Mutating a minibinder against a Pseudovibrio phage tail terminator-like protein

The starting design, an 83-residue helical minibinder, sat with its third and fourth helices against a phage tail terminator-like protein from Pseudovibrio, with two of its loops also touching the surface.

Target: MSENSIYMALGEHLQTLTLPPIIEGIVWAGYPTGAQPENYLYVQMLPNNPVTNSVGGTGGQLRGLWQVDVVLLRAPDKGPYEAREVAEAIRRHYSGQKLYRDGRQIIIPSIPTIAPPLIEGAYITVPVTIEYQSPIYEA

Starting binder: SELMERIRKVFEKAKEGYPDEEFVRNVEEFYRMILEVAGNLTSESLSEVFLKHSDRYGFVLYLPIYLEVKKAYDEYMEELRRQ

Here is the predicted structure of the unmutated complex.
């Protein structure tokens, strides 16, 4: 599936980031896992409706959101500021990127969005939303 | 080879702590499929093996393992390039 290639490209790119030391691992949405780390990135791809070029319906683009949530277990030295620093590293890693996989180009057309911290129980979550686009070519 | 030992460690870690015997068997099959191409392992052949495996067993469940293997492969190749 062409969305699978996009997922692989975005995931492979994330794996090139030197994780800030506070982050112990990455949790990929839909993956069954045993124990989760206390401080992690939670990653998902949220495809949107494709865009069809106006003339004859030929070509267009696949598009959606690559969401990377920074999840920290709160402590005196782990709060919203630390979570935002991690989010900034992710934003820099994806800003302006152009990735290629399986003959497909994936571009990051906008500066990724960092949302305000969400505090739920003992955890702080800072979502990083990365828009992506990938051209569709028809024979 | 050292690359194949790094890949083996990824697969051993992926199987640890899982009670689901079917998942473990499918992970072991993925590893065996990589061994079949070990003599010519490239980014492309690794990707092809994963996609062939995913056609049968599902994409989402095994994607994290593929990503860890790909990371190990890329790190190893970068080390060789620096020599």
């Amino acid at each position: 599936m062409s969305e699978n290639s996009i997922y692989m490209a975005l995931g492979e790119h994330l794996q090139t980031l030197t994780l800030p030391p506070i982050i112990e691992g990455i949790v990929w949405a839909g993956y069954p896992t045993g124990a989760q780390p206390e401080n992690y990135l939670y990653v998902q791809m949220l495809p949107n409706n494709p865009v069809t070029n106006s003339v004859g319906g030929t070509g267009g683009q696949l598009r959606g959101l690559w969401q990377v949530d920074v999840v920290l277990l709160r402590a005196p030295d782990k709060g919203p500021y630390e979570a935002r620093e991690v989010a900034e590293a992710i934003r820099r890693h994806y800003s302006g990127q152009k990735l290629y996989r399986d003959g497909r180009q994936i571009i990051i057309p906008s500066i990724p969005t960092i949302a305000p911290p969400l505090i739920e129980g003992a955890y702080i979550t800072v979502p990083v939303t990365i828009e992506y686009q990938s051209p569709i070519y028809e024979a | 080879s050292e690359l194949m030992e790094r890949i083996r460690k990824v697969f051993e870690k992926a199987k640890e702590g899982y009670p689901d015997e079917e998942f473990v068997r499918n992970v072991e099959e993925f590893y065996r499929m990589i061994l079949e191409v070990a003599g010519n392992l490239t980014s492309e052949s690794l990707s092809e093996v994963f996609l062939k495996h995913s056609d049968r067993y599902g994409f989402v469940l095994y994607l994290p393992i593929y990503l860890e293997v790909k990371k190990a492969y890329d790190e190893y190749m970068e080390e060789l390039r620096r020599q």

Binder residues F50, L51, F59 and L63 gathered around Y7 and M8 on a target helix. The binder's fourth helix continued past target E12 and Q15 and the strand residue W28, while binder Y18 reached the target loop carrying Y31 and P32. All structures and changes in binding described here were computed, not measured. Each mutant was made from, and compared with, the best design so far, called the reference. Mutations always refer to the binder.

The first mutant, L63F, changed a fourth-helix leucine that rested against target Y7. The predicted effect was strongly negative, and the binder could no longer be placed reliably. A rigid aromatic ring may have been too bulky for the space leucine occupied.

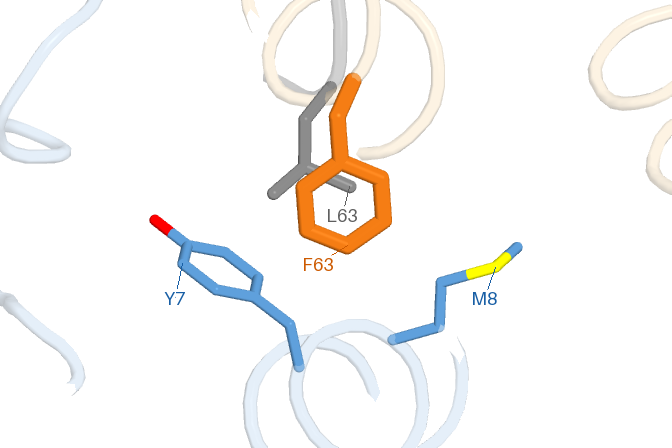
L63F beside target Y7 and M8, with the old side chain in gray, the new one in orange and target residues in blue. Here and below, any dashes link polar atoms that lie close in one sampled model; the discussion ignores those that don't recur across predictions.

Y18M/F59Q altered two loop residues. Binder Y18 lay against target P32 and T33 and hydrogen-bonded to the P32 backbone, while binder F59 touched target N4, Y7 and M8. The modelled interaction got weaker, with no dependable binding geometry. Methionine lacks tyrosine's hydroxyl and glutamine is far more polar than phenylalanine, so either mutation could have been responsible.

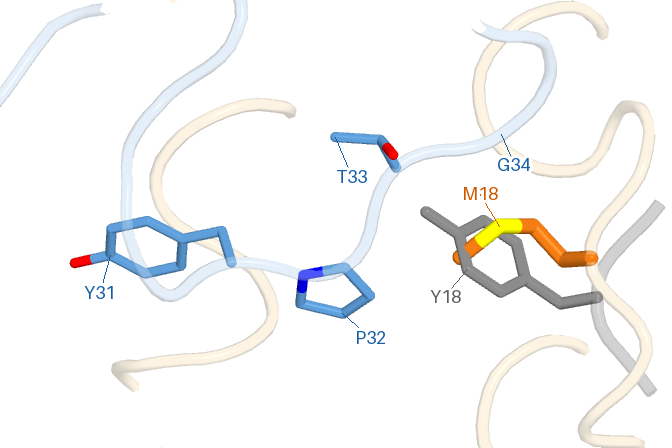
Y18M with target Y31, P32, T33 and G34.

L67A shortened a fourth-helix leucine nestled among target G11, E12, Q15 and W28. It was predicted to be highly damaging, and the binder's placement became uncertain. Because glycine has no side chain, target G11 probably left a hollow that leucine could fill and alanine could not.

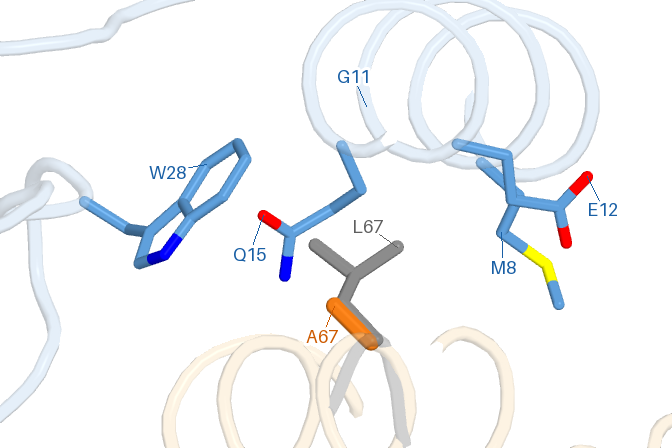
L67A laid onto the reference pose, with target M8, G11, E12, Q15 and W28.

In P64E, glutamate replaced a fourth-helix proline that touched target W28 and Y31. This mutant was expected to be a much weaker binder. No convincing complex emerged, perhaps because a charged group is costly to bury between aromatic rings.

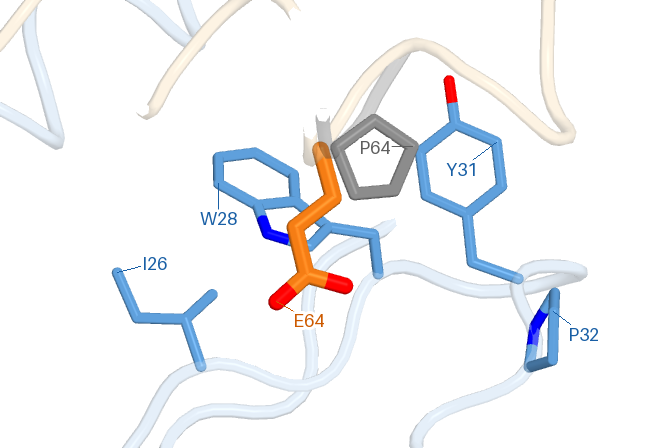
P64E with target I26, W28, Y31 and P32.

F23L/E68K changed a second-helix phenylalanine with no consistent target contact and a fourth-helix glutamate that hydrogen-bonded to target Q15. The modelled interaction became much weaker, and new contacts could not be assigned. The smaller leucine might have loosened the binder's own core, or the charge reversal might have upset the polar contact.

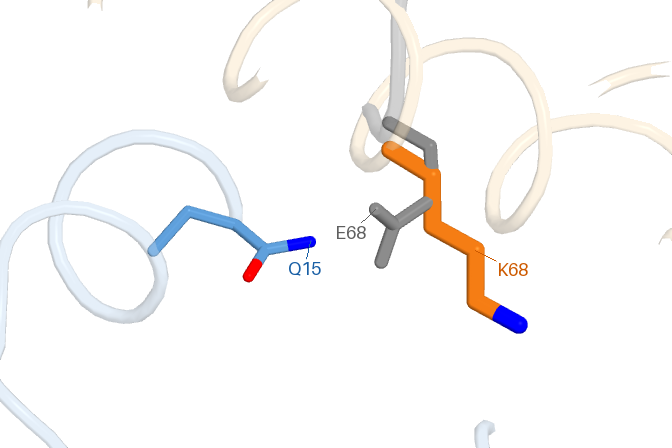
E68K and target Q15.

F59Y added a hydroxyl to the loop phenylalanine lying across target N4, Y7 and M8. The predicted effect was large and negative, leaving no trustworthy pose. The site may have lacked room for a polar tip on the ring.

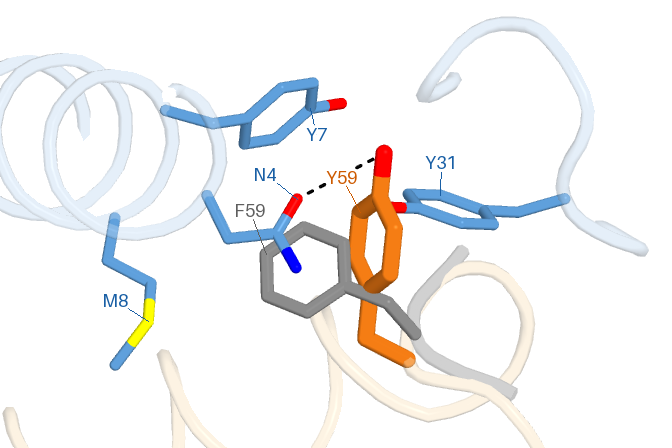
F59Y with target N4, Y7, M8 and Y31.

S47D put aspartate in place of a third-helix serine that hydrogen-bonded to target R101. It was predicted to be damaging. The binder adopted a different pose, with its D47 against target P32. An acid near an arginine can form a salt bridge, but none appeared, and the contacts did not explain the shift.

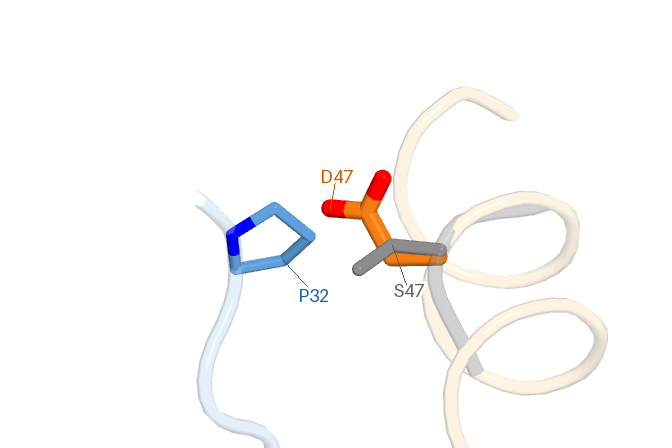
S47D and target P32, with the old binder laid onto the new pose.

F59D exchanged the ring touching target N4, Y7 and M8 for a short, charged side chain. The mutant was expected to be a weaker binder, and its position on the target was unresolved. Together with the glutamine and tyrosine variants, this suggested that the site preferred a wholly nonpolar side chain.

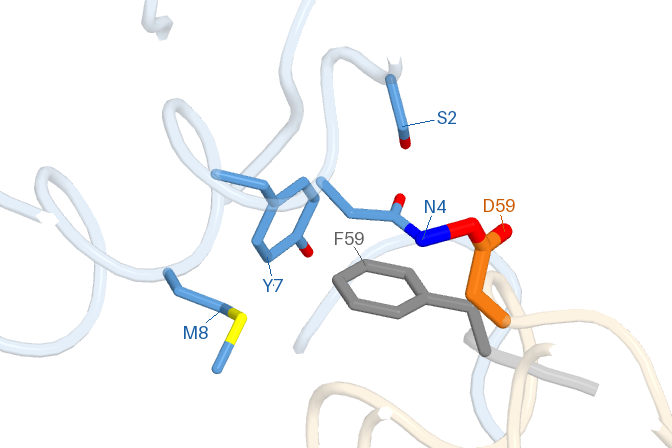
F59D with target S2, N4, Y7 and M8.

V60M/L61K changed adjacent loop residues that only grazed the target, the valine at G30 and Y31 and the leucine at Y31 and P32. The modelled interaction got much stronger, and this mutant became the reference. Binder M60 now reached target Y7 and binder K61 lay against target Y31, while binder P64 lost its contact with that ring. Longer, flexible side chains probably bridged the gap better, since even lysine has a hydrocarbon stem that can rest on an aromatic face. Neither mutation was tested alone.

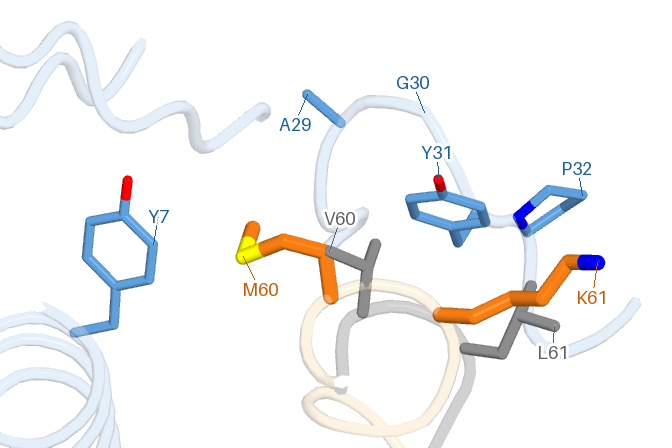
V60M/L61K with target Y7, A29, G30, Y31 and P32.

On that background, P64G removed the proline ring, which still touched target W28. The predicted effect was strongly positive, and the mutation joined V60M/L61K in the reference. The backbone of binder G64 hydrogen-bonded to target Y31, binder Y18 gained contact with target G34, and binder L63 with target M8. Glycine takes minimal space and has the backbone NH that proline lacks. It may have allowed a closer approach where the larger, charged glutamate could not.

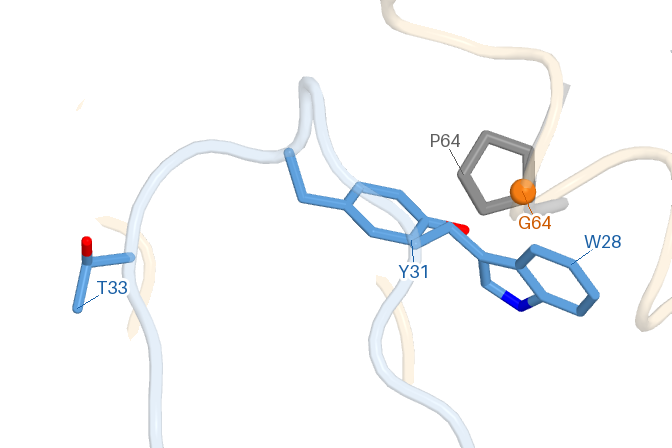
P64G with target W28, Y31 and T33.

D20E lengthened an acidic loop residue that just brushed target P32. It was predicted to be tolerated, with about the same binding, and the reference stayed. Binder E20 made no consistent contact. Elsewhere, gains included a backbone hydrogen bond between binder G17 and target G34, and losses included the bond from binder Y18 to target P32. These shifts may have offset one another.

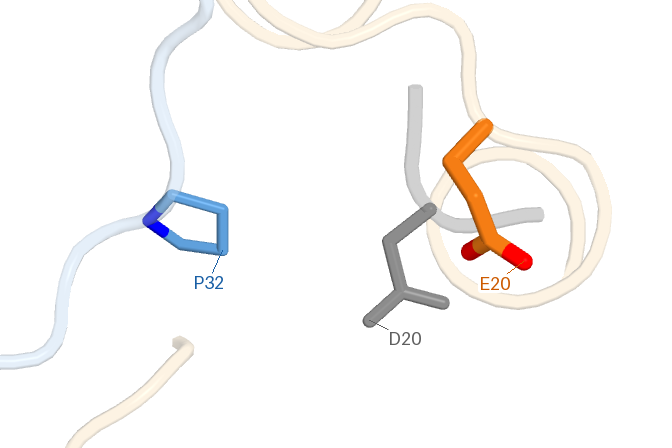
D20E and target P32.

I65L/K70E altered two fourth-helix residues. The isoleucine touched target Y31 and hydrogen-bonded to it through the backbone, while the lysine was in marginal contact with target E12. The pair was predicted to be very damaging and gave no reliable complex. Leucine's different branching could have spoiled the fit at target Y31, or the new glutamate could have repelled target E12.

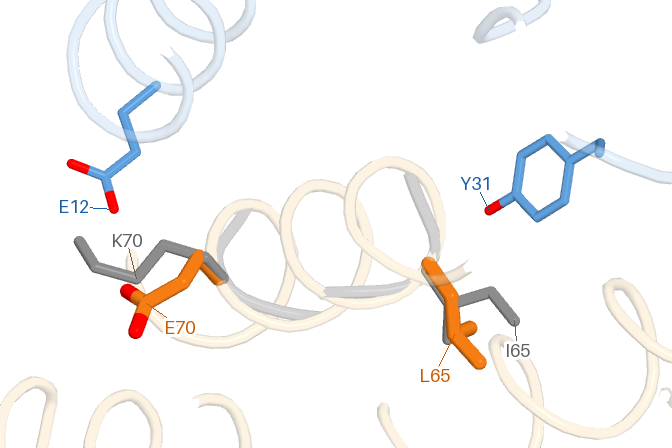
I65L/K70E laid onto the reference pose, with target E12 and Y31.

V37I enlarged a second-helix valine that had no lasting contact with the target. The predicted effect was neutral, and the mutation was not kept. The isoleucine also stayed off the interface, which probably explained the tolerance, although some contacts lapsed, including hydrogen bonds from binder Y18 and S47 to target P32 and R101, respectively.

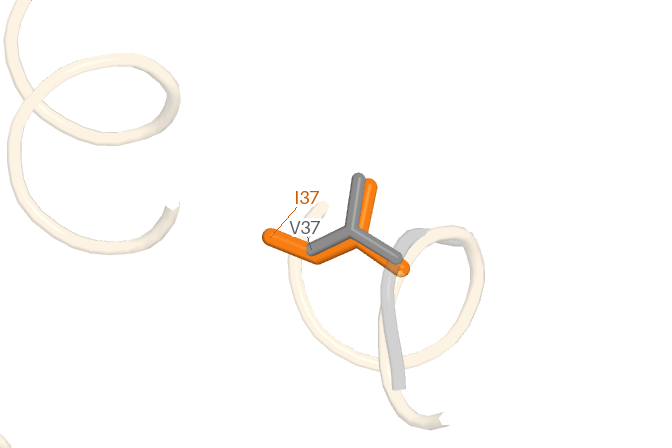
V37I, with no target residue close enough to be drawn.

L51I/F59Y changed a third-helix leucine resting on target M8, along with the phenylalanine against target N4, Y7 and M8. A much weaker binder was expected. Binder I51 still touched target M8, but binder Y59 left it, contacting target E3, N4 and Y7 and hydrogen-bonding to E3. Binder S54 gained a hydrogen bond to target N4, while binder Y18 lost its hold on target P32 and G34. Given its earlier result alone, F59Y was the likelier cause, and the new hydrogen bonds apparently did not repay the lost contacts.

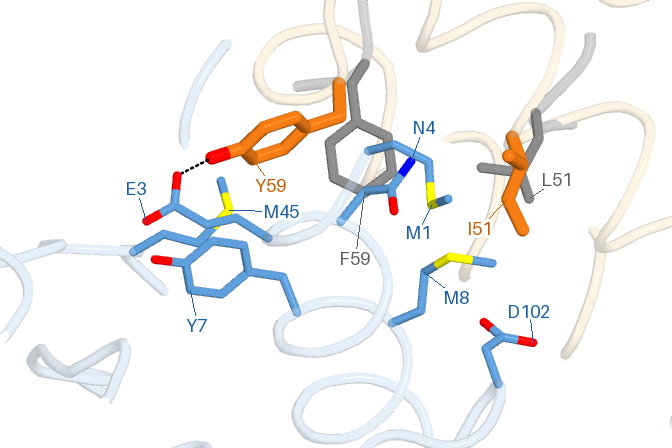
L51I/F59Y with target M1, E3, N4, Y7, M8, M45 and D102.

G64V/Y66N replaced the glycine whose backbone bonded to target Y31, and a fourth-helix tyrosine that lay against target M8 and E12 and hydrogen-bonded to target E12 and R101. The modelled interaction got far weaker, with no well-defined arrangement. Valine may have crowded a spot suited to glycine, and asparagine was probably too short to do tyrosine's work, but their effects could not be separated.

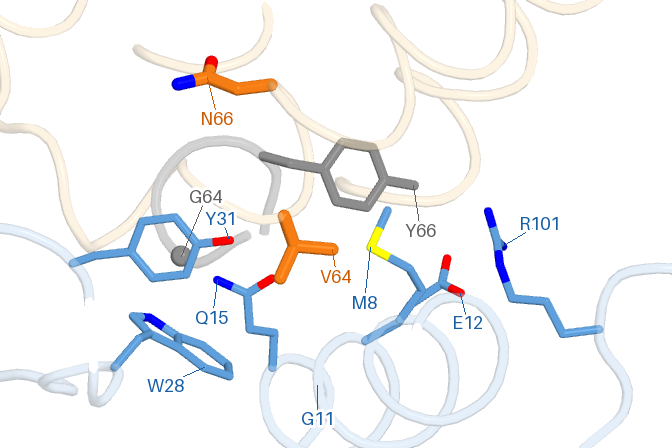
G64V/Y66N with target M8, G11, E12, Q15, W28, Y31 and R101.

L67F enlarged the leucine that sat against target G11, E12 and W28 and made a backbone hydrogen bond to target Q15. The predicted effect was strongly negative. The ring touched all of these as well as target Y7 and M8, but binder M60 parted from target M45, binder L63 moved from target M8 to Y7, and binder E68 lost a hydrogen bond to target W28. With alanine also damaging, this hollow seemed to need something close to leucine's size.

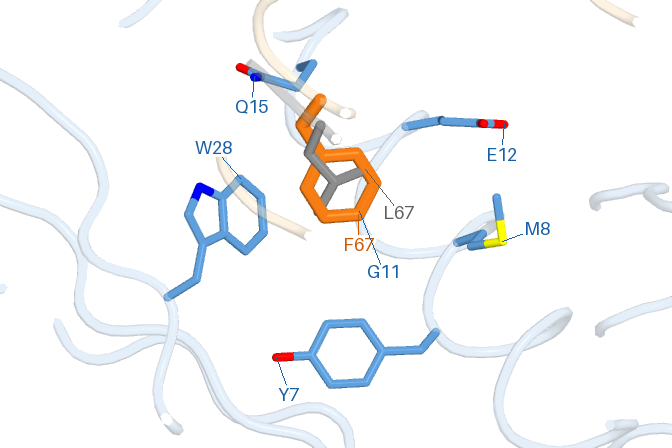
L67F with target Y7, M8, G11, E12, Q15 and W28.

G17R placed arginine at the end of the first helix, where glycine had only skimmed target T33 and G34. It was predicted to be advantageous, and the mutant became the reference. Binder R17 lay along target A35 and P37 and formed a backbone-to-backbone hydrogen bond with A35. Binder D20 settled against target P32, while binder Y18 gave up its hydrogen bond to target P32 and its contact with T33. No salt bridge appeared, so the gain probably owed more to reach than to charge.

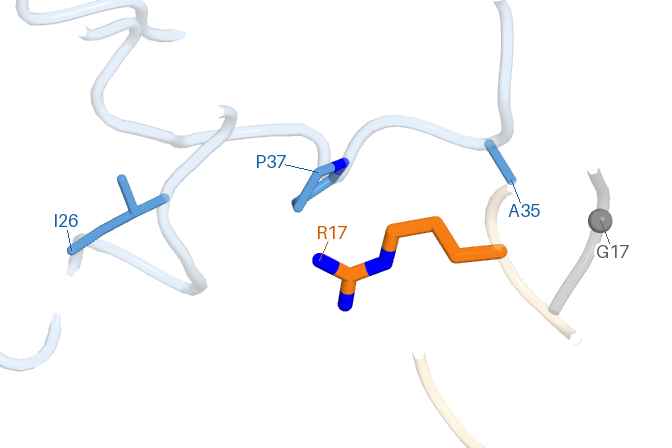
G17R with target I26, A35 and P37, the old binder laid onto the new pose.

The best design overall carried G17R/V60M/L61K/P64G. Its interface was modelled with confidence, and it was expected to be a much stronger binder than the starting design.

Final binder: SELMERIRKVFEKAKERYPDEEFVRNVEEFYRMILEVAGNLTSESLSEVFLKHSDRYGFMKYLGIYLEVKKAYDEYMEELRRQ

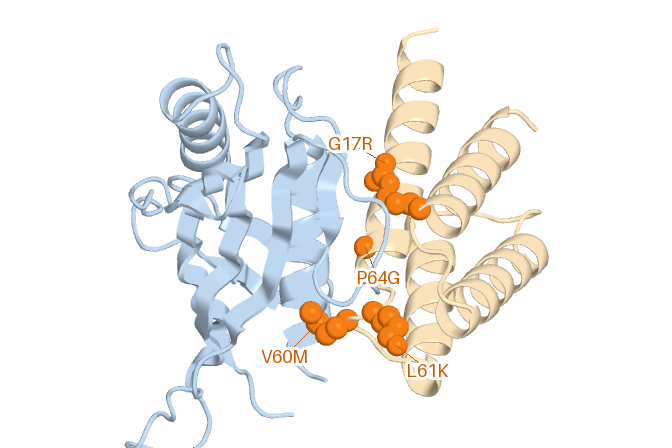
The whole final complex, with the target in pale blue, the binder in pale orange and side chains that differ from the start as orange spheres.

Along the target helix, the predictions favored nonpolar side chains of closely matched size: phenylalanine at binder position 59 over target N4, Y7 and M8, leucine at 63 beside it, and leucine at 67 between target G11 and W28. Binder F50 and L51 also covered target M8, while binder Y66 and E68 supplied hydrogen bonds to target E12, R101, Q15 and W28, though none of these four was tested alone.

Around the target loop from Y31 to P37, they favored glycine at binder position 64, its backbone bonding to target Y31 alongside that of binder I65, and long, flexible side chains nearby: methionine and lysine together at 60 and 61, and arginine at 17. Conservative changes at binder positions 20 and 37 made little difference. The predictions argued against polar groups at binder position 59, aromatic rings at 63 or 67, alanine at 67, and acidic residues at 47 or 64.